Q: An aspartate on one of this target's helices lies among tyrosines and an arginine from the binder. The target is a DUF3077 domain-containing protein from Pseudomonadaceae, and the binder is a nanobody.

The target sequence is: MTGLDSDCKEALRYAIRNCPARTTGQLAAIDYAERAIRHGLNALSPLEQKTLALELGFWLTHYQRIQECSAPGPADVETAQTPALSPTSKID

The starting nanobody is: DVQLVESGGGLVHPGGSLRLSCAASGRIDDIYLMGWFRQAPGKDREFVAAITFSSGRIYYADSVQGRFTISRDNDKNSVYLQMNSLKPEDTAVYYCAAHQRPYRYGDYDGKYYWGRGTQVTVSS

The predicted pose of the binder on its target:
Amino acid sequence: MTGLDSDCKEALRYAIRNCPARTTGQLAAIDYAERAIRHGLNALSPLEQKTLALELGFWLTHYQRIQECSAPGPADVETAQTPALSPTSKID
Amino acid sequence: DVQLVESGGGLVHPGGSLRLSCAASGRIDDIYLMGWFRQAPGKDREFVAAITFSSGRIYYADSVQGRFTISRDNDKNSVYLQMNSLKPEDTAVYYCAAHQRPYRYGDYDGKYYWGRGTQVTVSS
Repeated sequence: MTGLDSDCKEALRYAIRNCPARTTGQLAAIDYAERAIRHGLNALSPLEQKTLALELGFWLTHYQRIQECSAPGPADVETAQTPALSPTSKID
Repeated sequence: DVQLVESGGGLVHPGGSLRLSCAASGRIDDIYLMGWFRQAPGKDREFVAAITFSSGRIYYADSVQGRFTISRDNDKNSVYLQMNSLKPEDTAVYYCAAHQRPYRYGDYDGKYYWGRGTQVTVSS
């Protein structure tokens, strides 16, 4: 039941929503993120944590930049990818 | 060195049903999930459904939610896709896919395996 703080959970949820799930590696990482949200990062093995970072890292970094860009400043061309159209969605 | 063999495709009228099967063989230790992707002519391959082997967690694409059901046979390392209420938009080659957990450092992405595909055609 010990979980991540709410900012970390929202970053993971952002990545789940926006990852296009085009490969089985992305699907596995989405499932790792769901497990981390429910049970904390300690529910993942070190290799599972690395896979999560590699497959979802783009969206996790993009989430952080969105949070930082709430202040006035020049626009960044951070995202080159179109939004995901068919993310995985079924959770118990 | 995991091999995936799909079966069960065919031609069916709109509203009909088909059941796809995928059998995994070879070095099947540490398969984390199996699932289905599909590719229509001239389009990108898209996710359809997946099931994890550890927890049985199931994922569906929005376009098939409520019409397709993925299931798993623990005794045979096989997965099935029951496709009901088929529409012409479901016409595609359906590929079985598997993700195997990485075994060692430097292979942290795991391994990805694809079957050869089975054709599903939904037409009047």

How do they meet?

A: Every structure here is a computed model of the pair, and every binding outcome is a prediction, not a measurement. Numbering is sequential along each chain, without an antibody scheme. That aspartate, target Asp31, hydrogen-bonds to binder Tyr32 in CDR1 and Tyr59 in CDR2, and forms a salt bridge with binder Arg57. Binder Leu33, Phe37 and Phe47 gather around target Leu27, while CDR3 reaches target Thr24 and the region from Leu47 to Glu55. The target also has its own Tyr32.

Q: Would Tyr112Trp, in the binder's CDR3, count as an affinity-maturing replacement?

A: No, predicted affinity erodes sharply. The tyrosine rests against target Thr24 and Gly25 and hydrogen-bonds to Glu55, whereas the tryptophan design cannot be placed reliably. The larger ring may not fit there. The starting design stays.

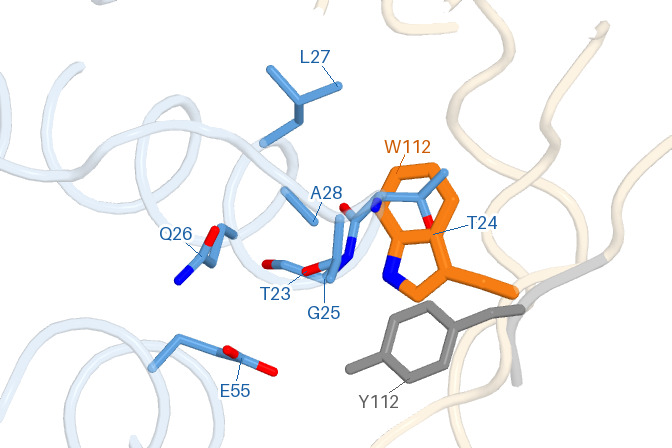
Tyr112Trp is overlaid on the earlier pose, with the old side chain gray, the new one orange and target residues, including Thr24, Gly25 and Glu55, blue. Here and below, any dashes link polar atoms that lie close in one sampled model; the text goes by what most predictions agree on, which may be fewer bonds.

Q: Are Ala98Pro and Gly110Glu, both in CDR3, bad news for binding?

A: No, the prediction is good news, and this becomes the best design so far. Ala98 only grazes target Thr24, while Pro98 makes a backbone hydrogen bond to it. Position 110 has no lasting contact before or after. Binder Ala50 gains contact with target Leu27, but His99 loses its hydrogen bond to target Thr24, and Tyr112 no longer rests there. Neither replacement can be credited alone.

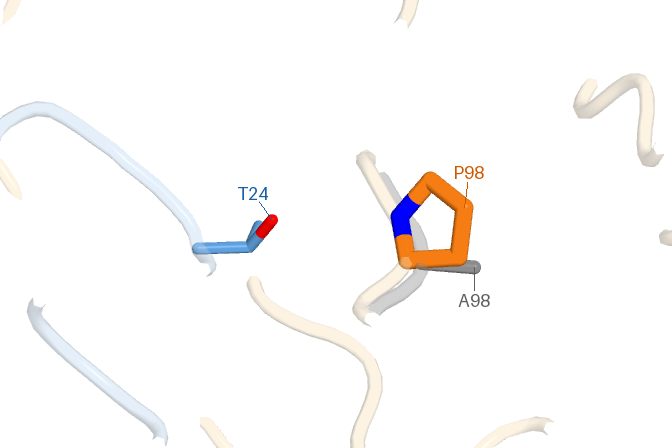
Ala98Pro is shown beside target Thr24.

Q: How do Tyr108Glu, Asp109Ser and Tyr112Glu in CDR3 affect the bound state?

A: The modelled bound state is stabilised, and all three carry forward. None of the old residues holds a steady contact by this stage. Glu112 hydrogen-bonds to target Thr24 and to the backbone of Thr24 and Gly25, though binder Arg101 loses its salt bridge to target Glu48. Thr24 and Gly25 begin a helix, where free backbone NH groups suit a carboxylate, which may contribute to the gain.

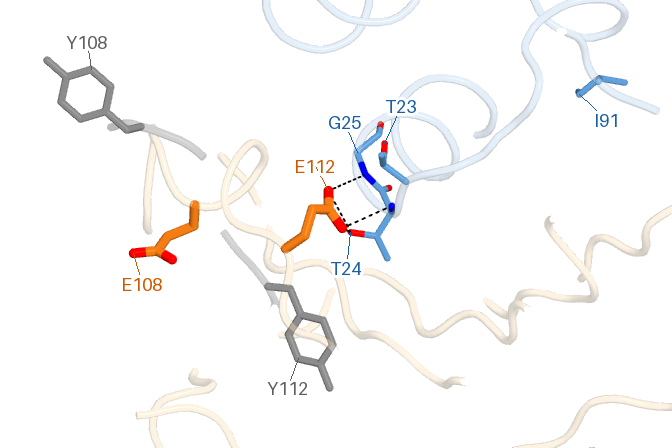
Tyr112Glu and Tyr108Glu appear with target Thr23, Thr24, Gly25 and Ile91.

Q: Does Pro102Arg, also in CDR3, hurt or help binding?

A: Neither: predicted binding is about the same, and proline stays. It lies against target Tyr32, Leu47 and Glu48, while arginine only brushes Leu47, suggesting that this packing adds little.

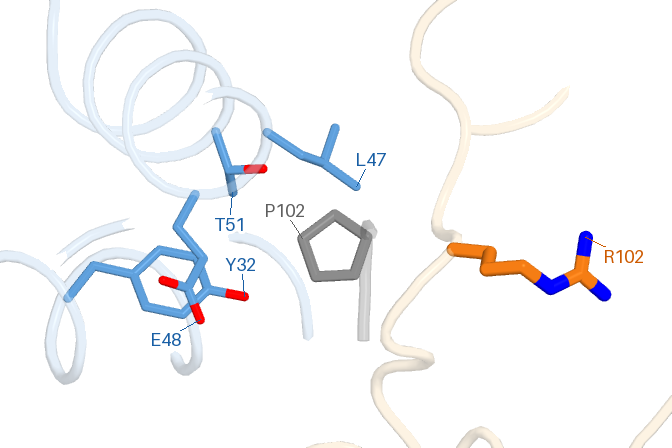
Pro102Arg is shown with target Tyr32, Leu47, Glu48 and Thr51.

Q: Does Tyr32Glu in the binder's CDR1 improve recognition of the target?

A: No, predicted recognition worsens greatly. The tyrosine hydrogen-bonds to target Asp31 and Arg35. Glutamate loses those bonds, although it still touches target Tyr32 and now hydrogen-bonds to it. It also brings negative charge near target Glu48, which probably adds repulsion.

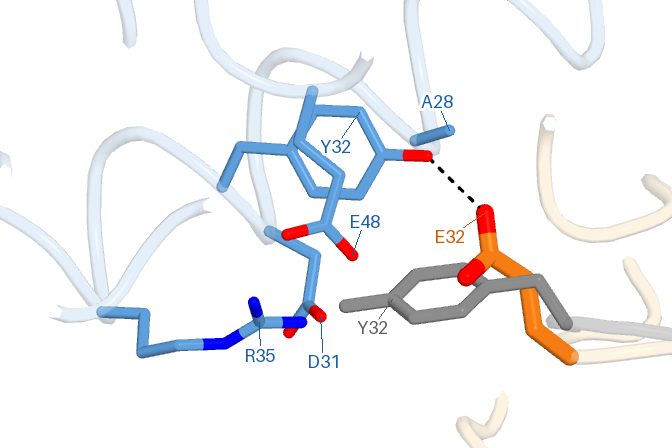
Tyr32Glu appears with target Asp31, Tyr32, Arg35 and Glu48.

Q: Will the target be bound less tightly after Ala50Pro in CDR2?

A: Yes, far less tightly, by prediction. Both residues touch target Leu27, so the contacts don't explain it. Proline lacks a backbone NH and might distort the local strand.

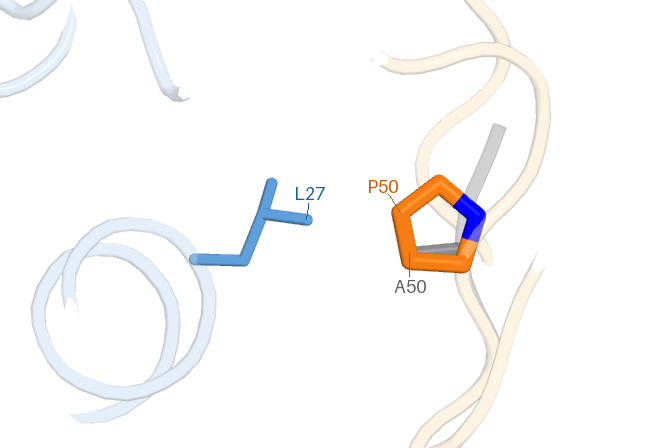
Ala50Pro is shown beside target Leu27.

Q: Would Leu33Tyr in CDR1 mature affinity?

A: No, computed affinity falls steeply. Leucine nestles against target Leu27 and Ala28, while tyrosine yields no dependable complex. This small nonpolar patch seems poorly suited to a larger ring with a polar tip.

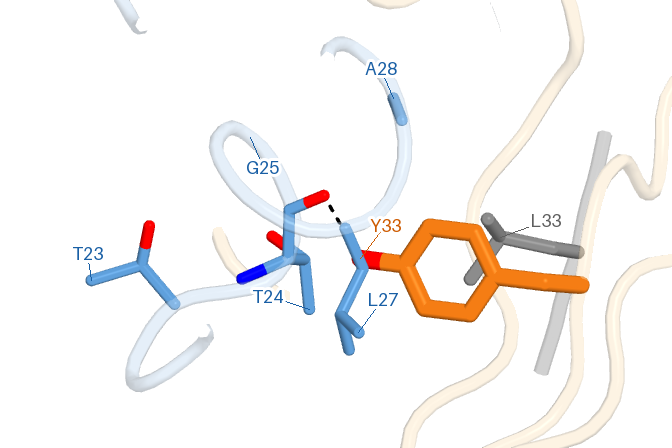
Leu33Tyr appears with target Thr24, Leu27 and Ala28.

Q: Is Leu33Gly in CDR1, together with Tyr59Trp in CDR2, bad news?

A: Yes, very bad news for predicted binding, and the binder's placement becomes uncertain. Glycine removes the side chain that covers target Leu27 and Ala28. Tyr59 lies against target Asp31 and Glu34 and hydrogen-bonds to Asp31, and tryptophan lacks its hydroxyl. Either replacement could be responsible.

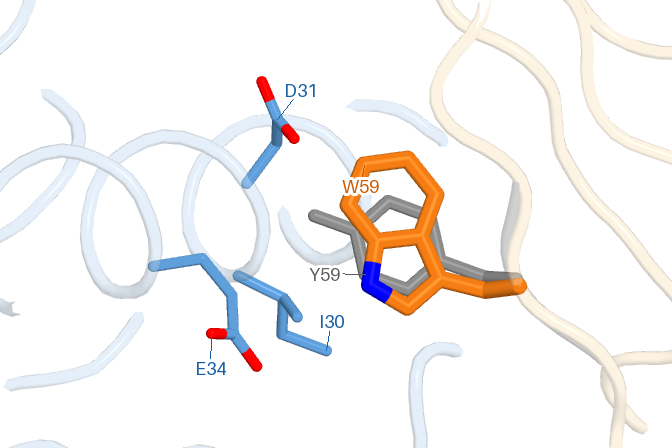
Tyr59Trp is overlaid on the earlier pose beside target Ile30, Asp31 and Glu34.

Q: How would you characterise the impact of binder Tyr32Phe and Tyr103Arg on the bound state?

A: It is strongly destabilised in the prediction. Phenylalanine fits against target Ala28, Asp31 and Tyr32 but cannot make the hydrogen bonds to Asp31 and Arg35. Binder Thr52 also loses contact with Asp31. In CDR3, Tyr103 only skims target Leu47, and arginine finds no steady partner. The missing hydroxyl at position 32 is a plausible cause, but it is not isolated.

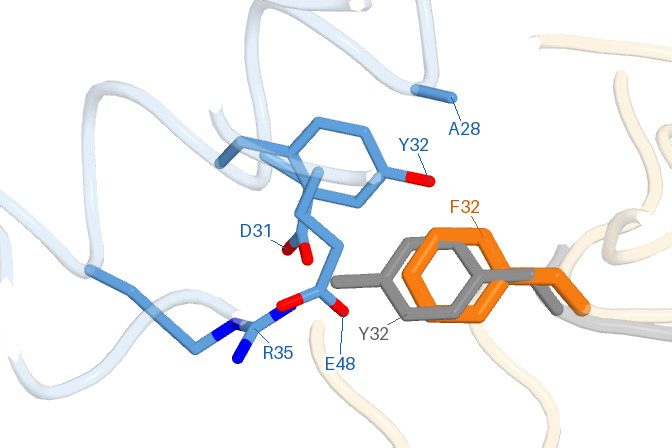
Tyr32Phe is shown with target Ala28, Asp31, Tyr32 and Arg35.

Q: Say whether binder Tyr32Val, Arg57Asp and Tyr103Phe together hurt or help.

A: They hurt predicted binding badly, leaving no trustworthy pose. Valine cannot reproduce the tyrosine's hydrogen bonds to target Asp31 and Arg35, and aspartate replaces the salt-bridge partner of Asp31 with a like charge. Those changes probably matter more than the faint contact of Tyr103 with target Leu47.

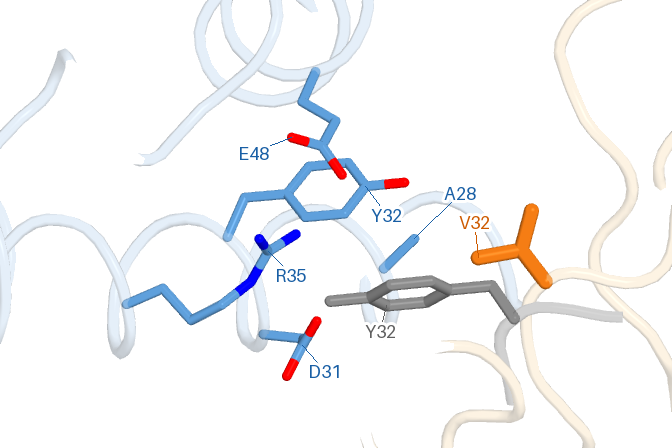
Tyr32Val appears with target Asp31, Tyr32 and Arg35.

Q: Does Pro98Ala, restoring the original CDR3 residue, improve recognition?

A: Yes, predicted recognition improves, making this the best design so far. The backbone hydrogen bond to target Thr24 gives way to a light touch, and the pose shifts. Binder His99 now bonds to the Thr24 backbone, Arg101 regains its salt bridge to target Glu48, and Arg57 leans on target Arg38. Binder Phe37 and Ala50 lose contact with target Thr24 and Leu27 respectively, and Glu112 loses its bond to target Gly25. Proline thus appears unhelpful in this background, despite belonging to an earlier gain.

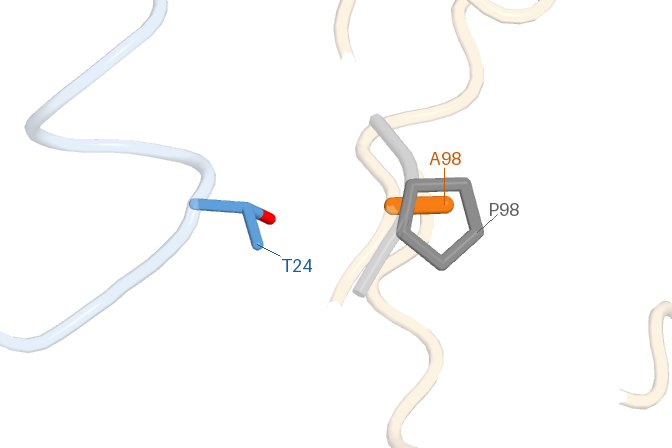
Pro98Ala is shown beside target Thr24, with the old binder overlaid on the new pose.

Q: Will the target be held less tightly after Ile58Lys in CDR2?

A: No, about equally tightly in the prediction, so isoleucine stays. It has no regular contact, and lysine merely grazes target Thr88, consistent with a peripheral position.

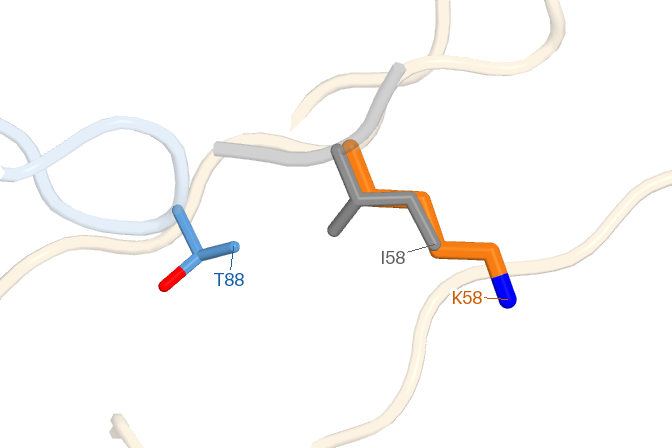
Ile58Lys appears beside target Thr88.

Q: Would binder Leu33Tyr be affinity-maturing in this newer background?

A: No, predicted affinity again drops sharply. This time tyrosine keeps leucine's contacts with target Leu27 and Ala28, and also touches Thr24 and bonds to its backbone. Binder Trp114 reaches Thr24 too. However, binder Tyr32, Phe37 and Thr52 lose their respective contacts with target Ala28, Leu27 and Asp31. The ring seems to gain contacts at its neighbours' expense.

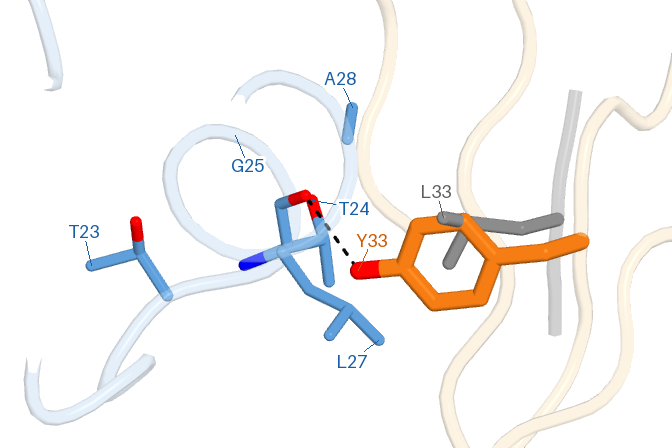
Leu33Tyr is shown with target Thr24, Leu27 and Ala28.

Q: Are Tyr32Asp and Leu33Met in CDR1, with Gly56Tyr in CDR2, bad news?

A: Yes, modelled binding is far weaker. Aspartate bonds to target Tyr32 instead of Asp31 and Arg35, and sits near the like-charged Glu48. Methionine preserves leucine's contacts, and position 56 stays unengaged. The pose shifts, giving binder Glu108 a salt bridge to target Lys50 but shedding contacts with target Ala21, Ile30 and Arg38. The resemblance to Tyr32Glu makes the acid the likeliest cause.

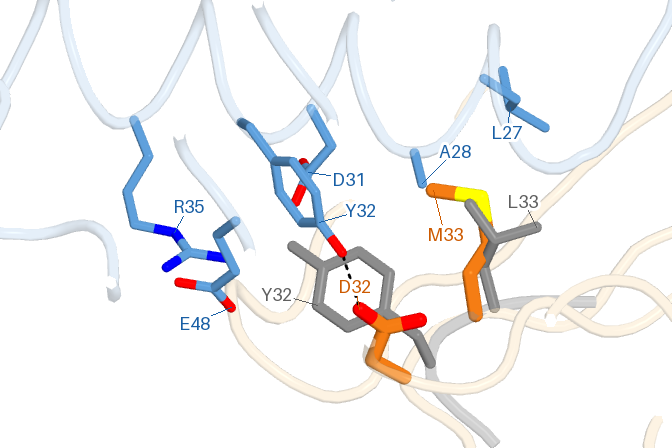
Tyr32Asp and Leu33Met appear with target Leu27, Ala28, Asp31, Tyr32, Arg35 and Glu48.

Q: What do binder Leu33Ser, Gly56Tyr and Arg57Ser do to the bound state?

A: They are predicted to destabilise it severely, and no reliable arrangement emerges. Gly56 has no steady contact to lose. The serines, however, replace both the nonpolar cover for target Leu27 and Ala28 and the charge that pairs with Asp31, which could explain the decline.

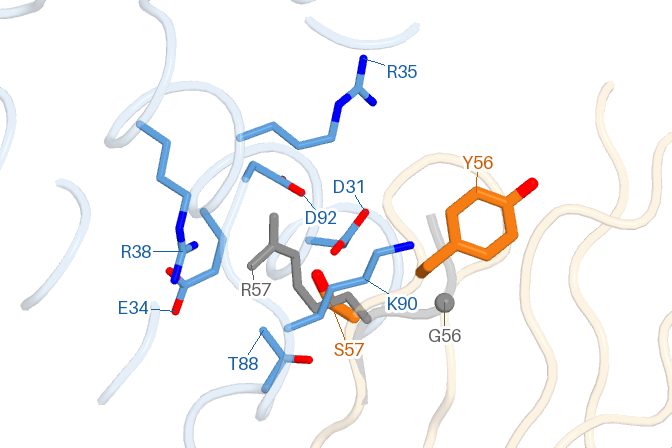
Arg57Ser and Gly56Tyr are overlaid on the earlier pose with target Asp31, Glu34, Arg35 and Arg38.

Q: Do binder Leu33Gly, Arg57Trp and Glu110Tyr hurt or help?

A: They hurt greatly in the prediction, and the complex is too uncertain to show new contacts. They remove the leucine on target Leu27 and Ala28, the arginine paired with target Asp31, and a glutamate that by now hydrogen-bonds to target Thr51. Their effects cannot be separated.

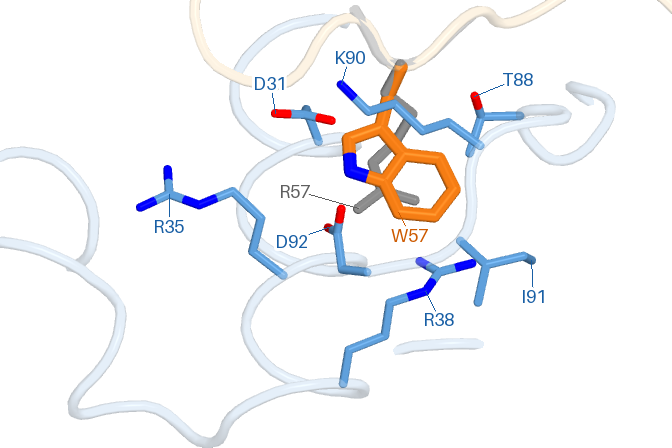
Arg57Trp is overlaid on the earlier pose with target Asp31, Arg35 and Arg38.

Q: Does Thr52Ile in CDR2, with Arg101Gln and Pro102Asn in CDR3, improve recognition?

A: Yes, computed recognition improves, and all three join the best design so far. Isoleucine touches target Asp31 as threonine does. Gln101 trades the salt bridge with target Glu48 for hydrogen bonds to target Tyr32 and Glu48, while Asn102 keeps only a trace of proline's contact with target Leu47. Binder Tyr103 now bonds to target Ser45, and Asp44 settles against target Arg22, although binder Tyr32 and Arg57 stop resting on target Ala28 and Arg38. The richer polar network may explain the shared gain.

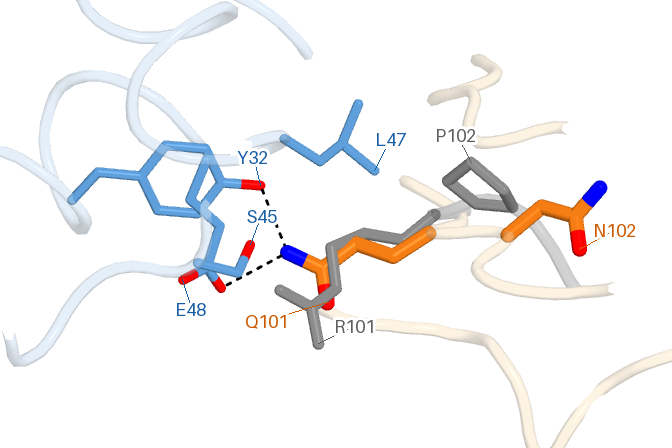
Arg101Gln and Pro102Asn appear with target Tyr32, Ser45, Leu47 and Glu48.

Q: Will the target be bound less tightly after binder Tyr32Arg, Ile52Val and Tyr103Phe?

A: Yes, much less tightly, by prediction. Arginine loses the tyrosine's bonds to target Asp31 and Arg35 and finds no stable contact. Valine still touches Asp31, while Phe103 keeps target Leu47 but loses Ser45. Binder Gln101 and Glu110 also lose their bonds to target Glu48 and Tyr32 respectively. Removing either tyrosine may contribute.

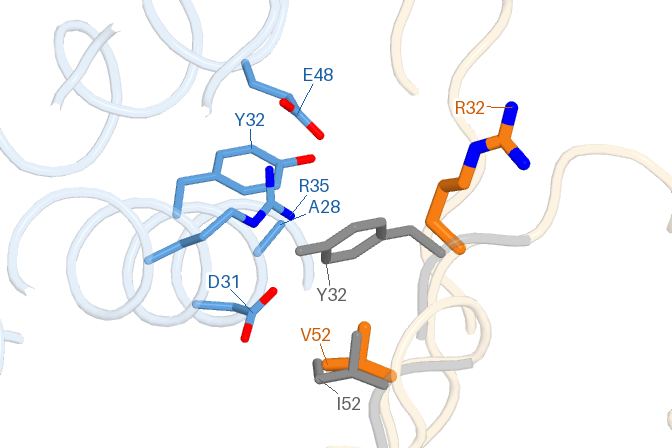
Tyr32Arg and Ile52Val are shown with target Asp31, Tyr32, Arg35 and Glu48.

Q: Which design is best overall?

A: The one carrying Thr52Ile, Arg101Gln, Pro102Asn, Tyr108Glu, Asp109Ser, Gly110Glu and Tyr112Glu. It is predicted to bind far better than the start, with a confidently modelled interface.

Its sequence is: DVQLVESGGGLVHPGGSLRLSCAASGRIDDIYLMGWFRQAPGKDREFVAAIIFSSGRIYYADSVQGRFTISRDNDKNSVYLQMNSLKPEDTAVYYCAAHQQNYRYGDESEKEYWGRGTQVTVSS

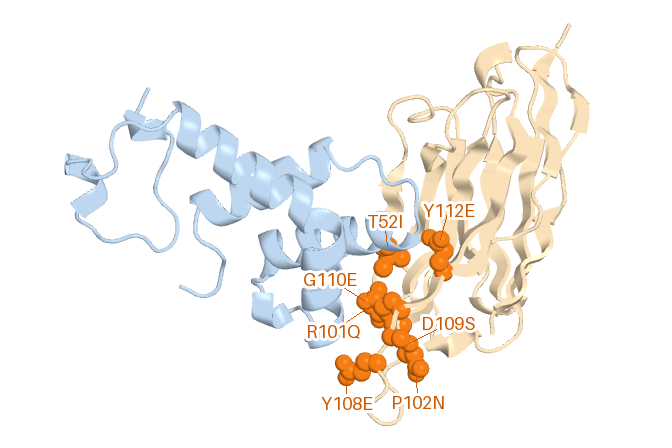
The whole final complex shows the target in pale blue, the binder in pale orange and side chains that differ from the start as orange spheres.

Q: What does this target want from a binder?

A: The predictions favor surrounding target Asp31 with hydrogen-bond donors and a positive charge, supplied by binder Tyr32, Tyr59 and Arg57, with Ile52 alongside. The evidence for positions 52, 57 and 59 comes only from combined replacements. At target Leu27 and Ala28, they favor a close nonpolar fit from binder Leu33, with Phe37, Phe47 and Ala50 also around Leu27.

In CDR3, they favor polar side chains, though as groups rather than singly. Binder Glu112 and His99 meet the helix start at target Thr24, while binder Gln101, Tyr103 and Glu110 hydrogen-bond across target Tyr32, Ser45, Glu48 and Thr51.

They disfavor tryptophan at binder position 112, proline at 50 and tyrosine at 33, and designs that shrink Leu33 or replace Arg57 also fare poorly. Every design that replaces binder Tyr32 is predicted to bind far worse, including those that put an acid there, near target Glu48.